Reading side-chain changes in a minibinder against HycI

The target is the hydrogenase maturation peptidase HycI from Rouxiella aceris.

Target sequence: MTGNRPQADQVLLCVGNCLMGDDGAGPRLAEICLQQPLAHWTVIDGGVSPENDIYAIREHRPRRLVIVDATDMGLAPGELRIVDEKDIAEMFFVTTHSMPLTFLMQQLEDDIDEITFIGIQPEVVAFYYPMSEAVEQAIHQLYALLAADDIARCIAPYLPNIQPTGVCDE

Starting minibinder, 86 residues: PSRRERREAEEAFEEQKEIMQELLEELREKLEEERRHYPPGSPEYEIIEESLAAIAAARANPDDLMNSIAVYDKANRNLKRLEYER

Folding the sequences together gives this model.
Amino acid sequence: MTGNRPQADQVLLCVGNCLMGDDGAGPRLAEICLQQPLAHWTVIDGGVSPENDIYAIREHRPRRLVIVDATDMGLAPGELRIVDEKDIAEMFFVTTHSMPLTFLMQQLEDDIDEITFIGIQPEVVAFYYPMSEAVEQAIHQLYALLAADDIARCIAPYLPNIQPTGVCDE
Amino acid sequence: PSRRERREAEEAFEEQKEIMQELLEELREKLEEERRHYPPGSPEYEIIEESLAAIAAARANPDDLMNSIAVYDKANRNLKRLEYER
């Protein structure tokens, strides 16, 4: 962390693996933000070990933390969802993390007023595979929403289908 | 798994190791070039030295592909930040 970084009360933590196709979504967003900075966001590229960034996040004293990761939600590729913490523990993550993201969120919840997790639905997660066009477009969409501070209004919540009704075949 | 499936998995793993070694070598070269912009002892120089040491260790243990990916991830992020800030 440099002393020249703008002070912002919002932190964006990007999570993922740049060598694993669509699992590079978070790092790709961080790269875009490096090239085109977001005025009201401090962006942290957490890579595959975001737990190592807890200290840096706390130093910024943000009122708001947004975490972004590629997440298998059973949706069409490139779909964006805000995912409640309770649902994250049940999700099948296609990325390898050294620590569950719920643990990271719990470590910070007493320090930060608002923590939001945004999942990006991947298409292909494979070593040395290119990022899909759908995920690339989703990242640019997410960048625009961050710049406009429109995340909560424009990104739907994830609604797991945990109880089939009579309207669906089994 | 079938004998065919095991053979294909072994071949894929060997190919991934070869690719990873090439990626680490390319990153090493870029880090050495970026190092030339900083005096020894500067914070930037030390970040690069740490990244180069980690790359050398990862290349010495190519079978640990997950570690190599993690080393690449961190060193590459450091390089991009330094290049941008310069």

All structures here are computed rather than measured, so every effect on binding should be read as a prediction.

Round 1 tests Leu23Ser, and the predicted annotation is strongly affinity-reducing. In the starting design, Leu23 on the binder's first helix packs against Tyr128, a loop residue of the target. With serine in its place, the binder has no reliably modelled position on the target. Leucine offers an aromatic ring a broad nonpolar surface, while serine is short and polar, so the likely cause is the loss of that hydrophobic packing. The starting design remains the incumbent, the best design so far.

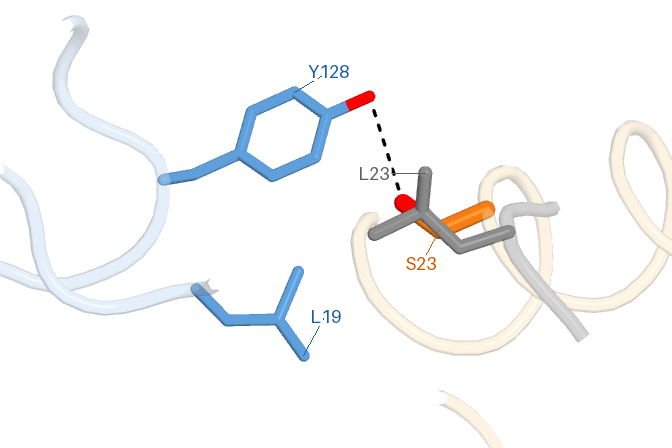
Leu23Ser near target Leu19 and Tyr128, with the old side chain in gray, the new one in orange and target residues in blue. Dashes in these pictures mark polar contacts in a single prediction; the discussion ignores those that don't recur across predictions.

In round 2, under Ile19Ser/Glu85Met, the predicted affinity moves sharply downward. The binder's Ile19, one helical turn from Leu23, lies against target Phe127 and Tyr128, whereas Glu85 on the third helix has no lasting contact. The variant cannot be placed on the target with confidence. Removing a branched hydrocarbon from two aromatic neighbors is the more plausible cause, although the paired substitutions cannot be separated. Neither is kept.

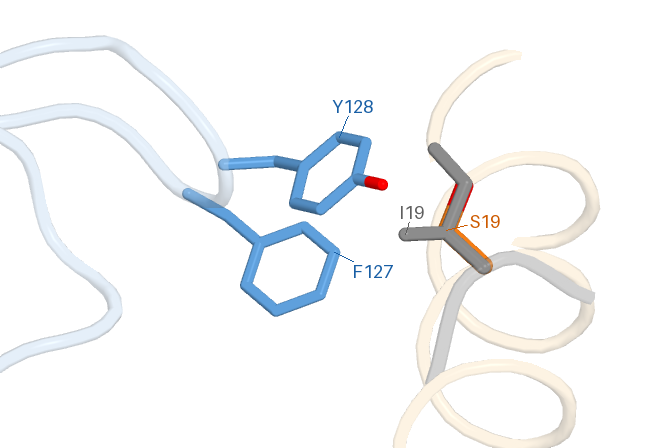
Ile19Ser beside target Phe127 and Tyr128.

If the binder takes on Gln16Arg/Asp73Ser in round 3, its engagement with the target is expected to be severely impaired. Gln16 on the first helix packs against target Phe127, and Asp73 on the third only grazes target Cys18, Gly47 and Val48. Again, no dependable bound arrangement emerges. Arginine adds length and positive charge while serine removes a negative charge, and either could upset the fit. The incumbent stands.

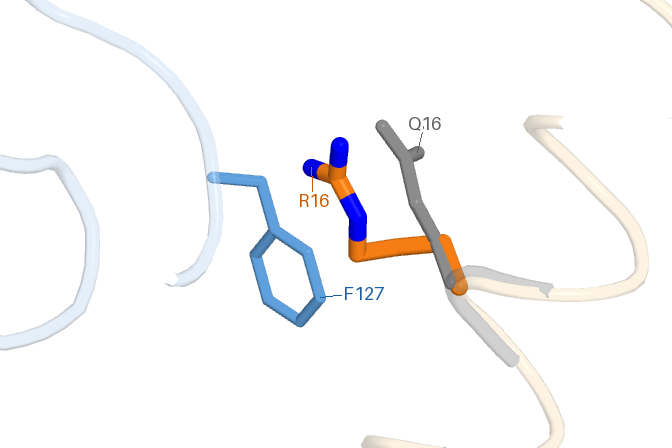
Gln16Arg beside target Phe127, with the variant laid onto the earlier design's pose.

Round 4 gives the binder Gln16Leu/Glu85Asp, a weaker predicted hit than the incumbent. Leu16 packs against target Phe127 as glutamine did, and position 85 stays out of steady contact, so the contacts do not explain the decline. Leucine might seem a natural partner for an aromatic ring, but in this pairing the extra hydrophobicity brings no net benefit. Both substitutions are dropped.

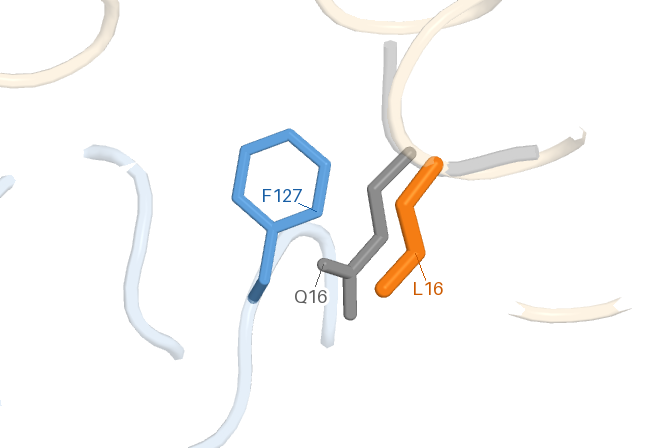
Gln16Leu beside target Phe127.

For this binder, Arg81His in round 5 is predicted to hinder binding. Arg81 on the third helix brushes Leu34 in a helix of the target, and the shorter histidine makes no steady contact. So light a touch is a thin explanation, and arginine's charge or its greater tendency to form a helix may also matter. Arg81 stays.

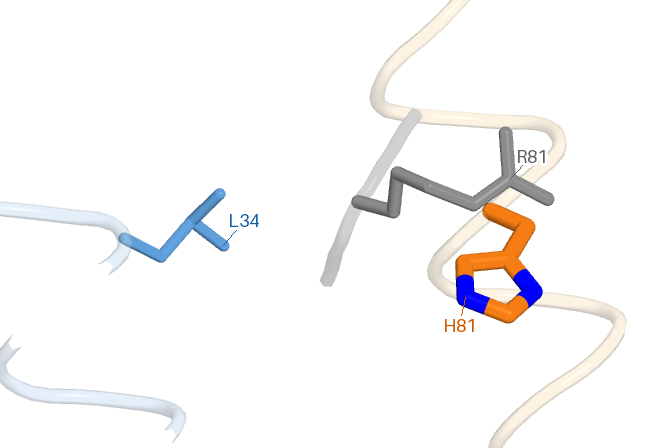
Arg81His near target Leu34.

The bottom line on Gln16Glu/Glu85Ala in round 6 is improved binding, as computed. Glu16 packs against target Phe127 just as Gln16 did, and Ala85, like the glutamate before it, has no steady partner. Glutamate keeps nearly the shape of glutamine while adding a negative charge, and alanine suits a helix. Either could contribute, but the contacts at these positions do not reveal the source of the gain. Both substitutions are carried forward in the new incumbent.

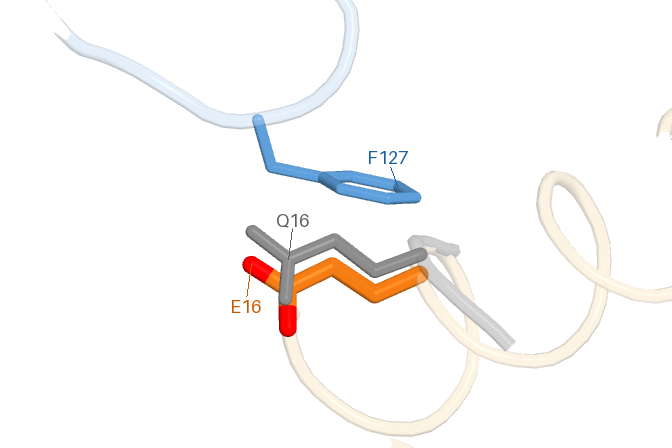
Gln16Glu beside target Phe127.

Round 7 tries Tyr72Asn/Asp73Tyr, and its predicted annotation is strongly affinity-reducing. In the incumbent, Tyr72 on the third helix lies against the target's loop residues Cys18 and Leu19. Its neighbor Asp73 now packs against target Val48 and forms a hydrogen bond with that residue's backbone. After the change, the binder finds no trustworthy pose. Asparagine probably covers too little of one loop, while a bulky tyrosine may crowd the other and cannot reproduce the carboxylate's geometry. The blame cannot be divided, and the pair is discarded.

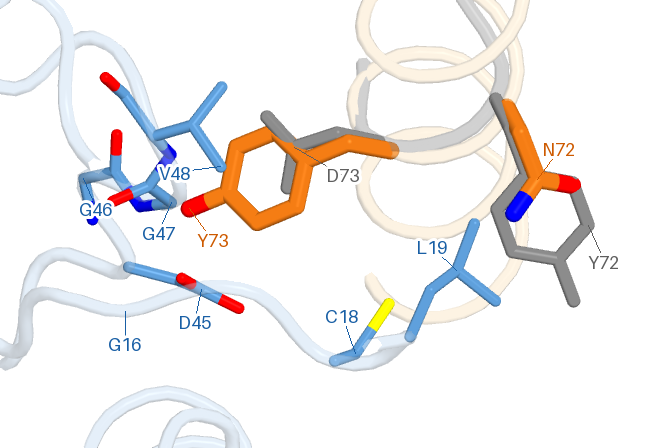
Tyr72Asn/Asp73Tyr laid onto the earlier design's pose, with target Gly16, Cys18, Leu19, Asp45, Gly46, Gly47 and Val48.

Under Ile69Ala/Asp73Ala in round 8, the modelled affinity moves downward. Ile69 on the third helix had packed against target Leu19 and Phe127, while Asp73 held the backbone of target Val48. The variant adopts a different pose, in which Ala69 touches target Val94 and Ala73 has no steady contact. Trimming both side chains to methyl groups presumably removes packing and hydrogen bonding that kept the helix in place. A new contact in a shifted pose need not be a gain, and the incumbent is retained.

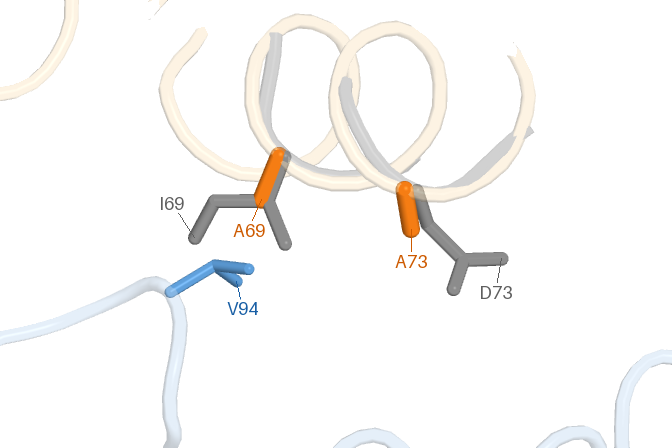
Ile69Ala/Asp73Ala with target Val94, the old binder laid onto the new pose.

If the binder takes on Ile69Met in round 9, its engagement with the target will likely be enhanced. Met69 has the same partners as isoleucine, target Leu19 and Phe127. Methionine is similarly nonpolar but longer, unbranched and more flexible, so it may settle more closely against the two residues. That explanation is an inference, but the predicted gain belongs to this substitution because it comes alone. Met69 joins Glu16 and Ala85 in the incumbent.

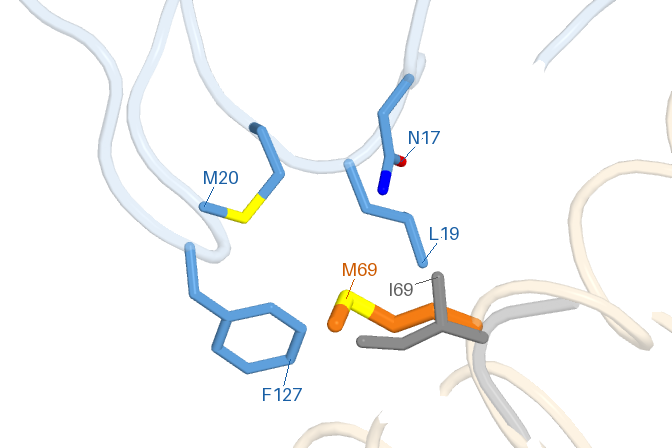
Ile69Met among target Asn17, Leu19, Met20 and Phe127.

In round 10, the binder with Met20Ala is a weaker predicted hit than the incumbent. The binder's Met20, on the first helix, packs against target Leu19 and Phe127, the same pair that Met69 reaches from the third helix. Alanine loses Leu19 and only skims Phe127. A methyl group appears too short to cover this hydrophobic patch, and methionine is kept.

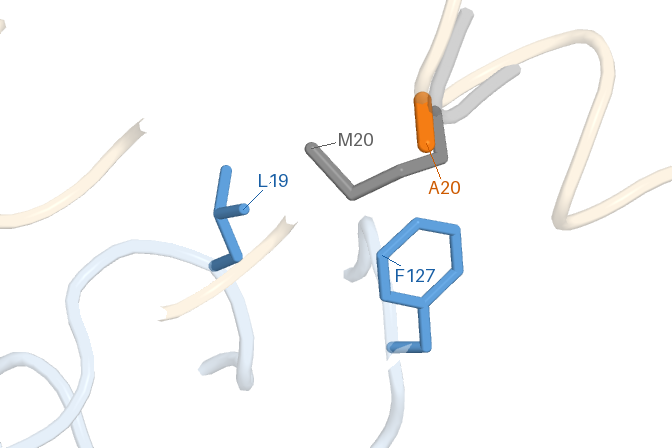
Binder Met20Ala near target Leu19 and Phe127.

For this binder, Met20Gln in round 11 is also expected to hinder binding. Gln20 keeps the packing against target Phe127 but gives up target Leu19. The binder's Leu23 picks up a contact with Leu19, evidently without making good the loss. Glutamine has roughly the reach of methionine but ends in a polar amide. Together with the alanine result, this suggests that position 20 needs both length and nonpolar character. The incumbent is unchanged.

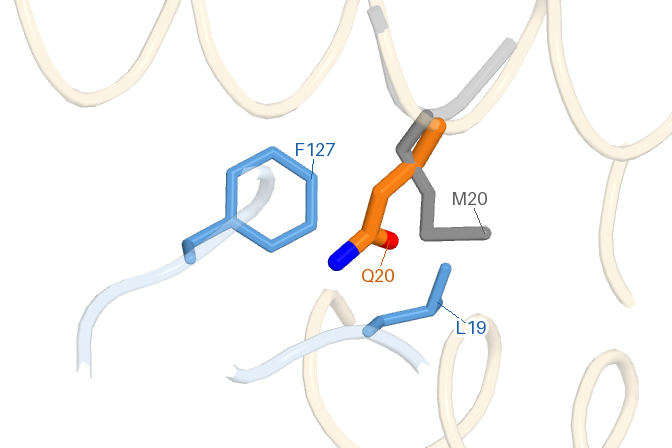
Binder Met20Gln near target Leu19 and Phe127.

The bottom line on Met69Tyr in round 12 is poorer predicted binding. Tyr69 still packs against target Leu19 and Phe127, so the identity of its partners does not account for the result. A rigid ring with a hydroxyl group may fit this space less comfortably than a flexible chain. With isoleucine, methionine and tyrosine all meeting the same residues, shape seems to count for more than bulk. Met69 is retained.

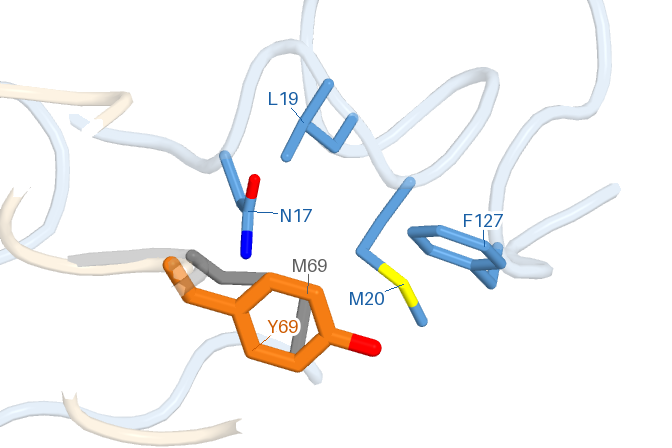
Met69Tyr among target Asn17, Leu19, Met20 and Phe127.

Round 13 introduces Met69Ile/Tyr84Arg, with a predicted annotation of strongly affinity-reducing. Ile69 keeps target Leu19 and Phe127 as partners. Near the end of the third helix, Tyr84 had packed against target Leu34 and Gln35 and formed a hydrogen bond to Gln35, but Arg84 retains only Leu34. Elsewhere, binder Tyr72 loses its packing against target Cys18, and binder Asp73 loses target Gly47. Returning to isoleucine undoes the gain of round 9, and the size of the drop suggests a further cost from removing the tyrosine, perhaps because it steadies the whole helix on the target. Neither substitution is adopted.

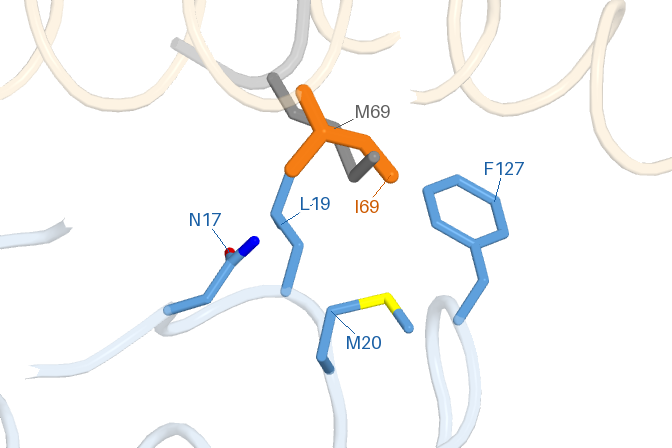
Met69Ile among target Asn17, Leu19, Met20 and Phe127.

Under Glu18Arg/His37Phe in round 14, the computed affinity hardly moves. Both positions belong to the binder's first helix, and neither has a steady contact with the target before or after the change. A charge reversal and a new hydrophobic ring are tolerated together, probably because they lie outside the interface. With no clear advantage, they are not carried forward.

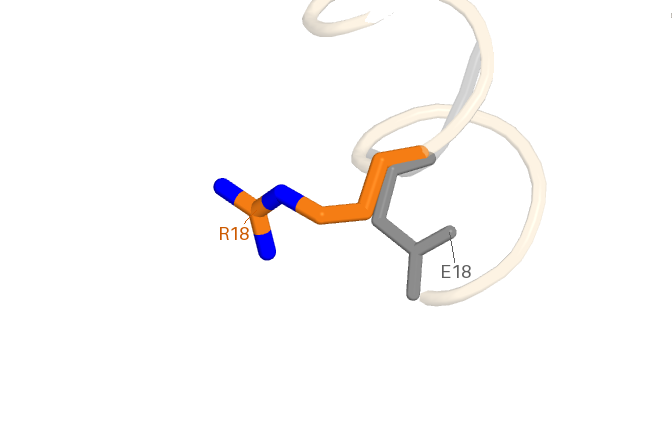
Glu18Arg, with no target residue close enough to be drawn.

If the binder takes on Leu79Gly in round 15, its engagement with the target will likely be preserved. Position 79 on the third helix makes no steady target contact as either residue, although the adjacent Lys80 forms a salt bridge with target Glu31. Neighbors in a helix point in different directions and can have very different roles. Glycine generally destabilizes helices, so a similar binding prediction should not be taken to mean an equally stable fold. The incumbent keeps Leu79.

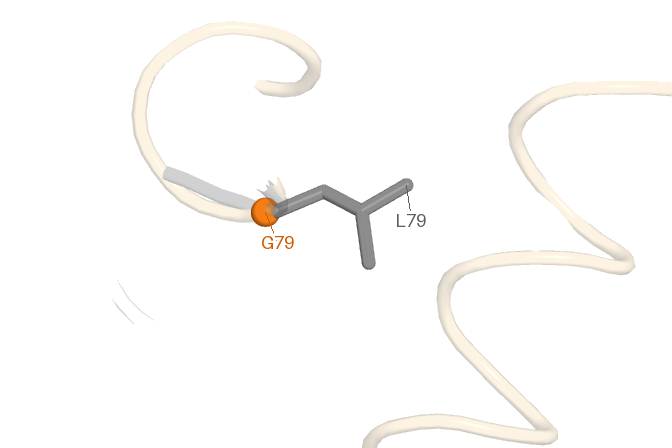
Leu79Gly, with no target residue close enough to be drawn.

The best design overall is the one from round 9, carrying Gln16Glu/Ile69Met/Glu85Ala. It is predicted to bind far better than the starting design, and its interface is modelled with confidence.

Final sequence: PSRRERREAEEAFEEEKEIMQELLEELREKLEEERRHYPPGSPEYEIIEESLAAIAAARANPDDLMNSMAVYDKANRNLKRLEYAR

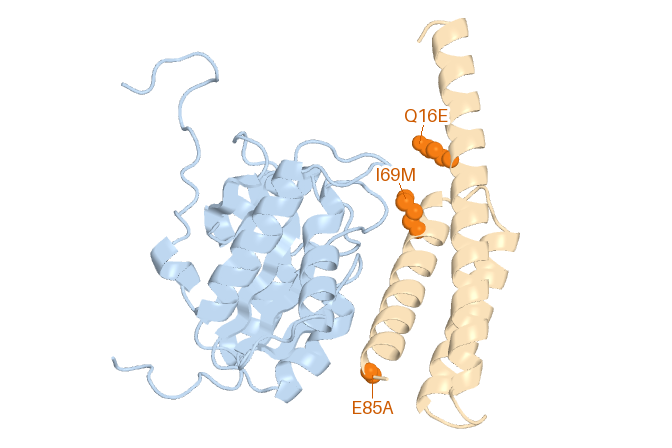
The whole final complex, with the target in pale blue, the binder in pale orange and the side chains that differ from the start as orange spheres.

The predictions favor a binder that covers target Leu19, Phe127 and Tyr128 with sizeable nonpolar side chains. Binder Ile19, Met20 and Leu23 do this from the first helix, and position 69 does so from the third, where flexible methionine fares better than isoleucine or tyrosine. Glu16 also rests against Phe127, though it is favored only as tested, together with Ala85.

Along the third helix, the preferred design mixes packing with polar contacts. Tyr72 covers target Cys18 and Leu19, Asp73 forms a hydrogen bond to the backbone of target Val48, and Tyr84 lies against target Leu34 and Gln35 while hydrogen bonding to the latter. Arg77 bonds to the backbone of target Asp45 and Lys80 pairs with target Glu31, although neither is tested by substitution.

The predictions argue against small or polar replacements in the hydrophobic patch, an aromatic ring at binder position 69 and histidine at 81. Every variant that replaces Tyr72, Asp73 or Tyr84 also fares worse, though always alongside another substitution. The changes tried at binder positions 18, 37 and 79, which make no steady contact with the target, leave predicted binding about the same.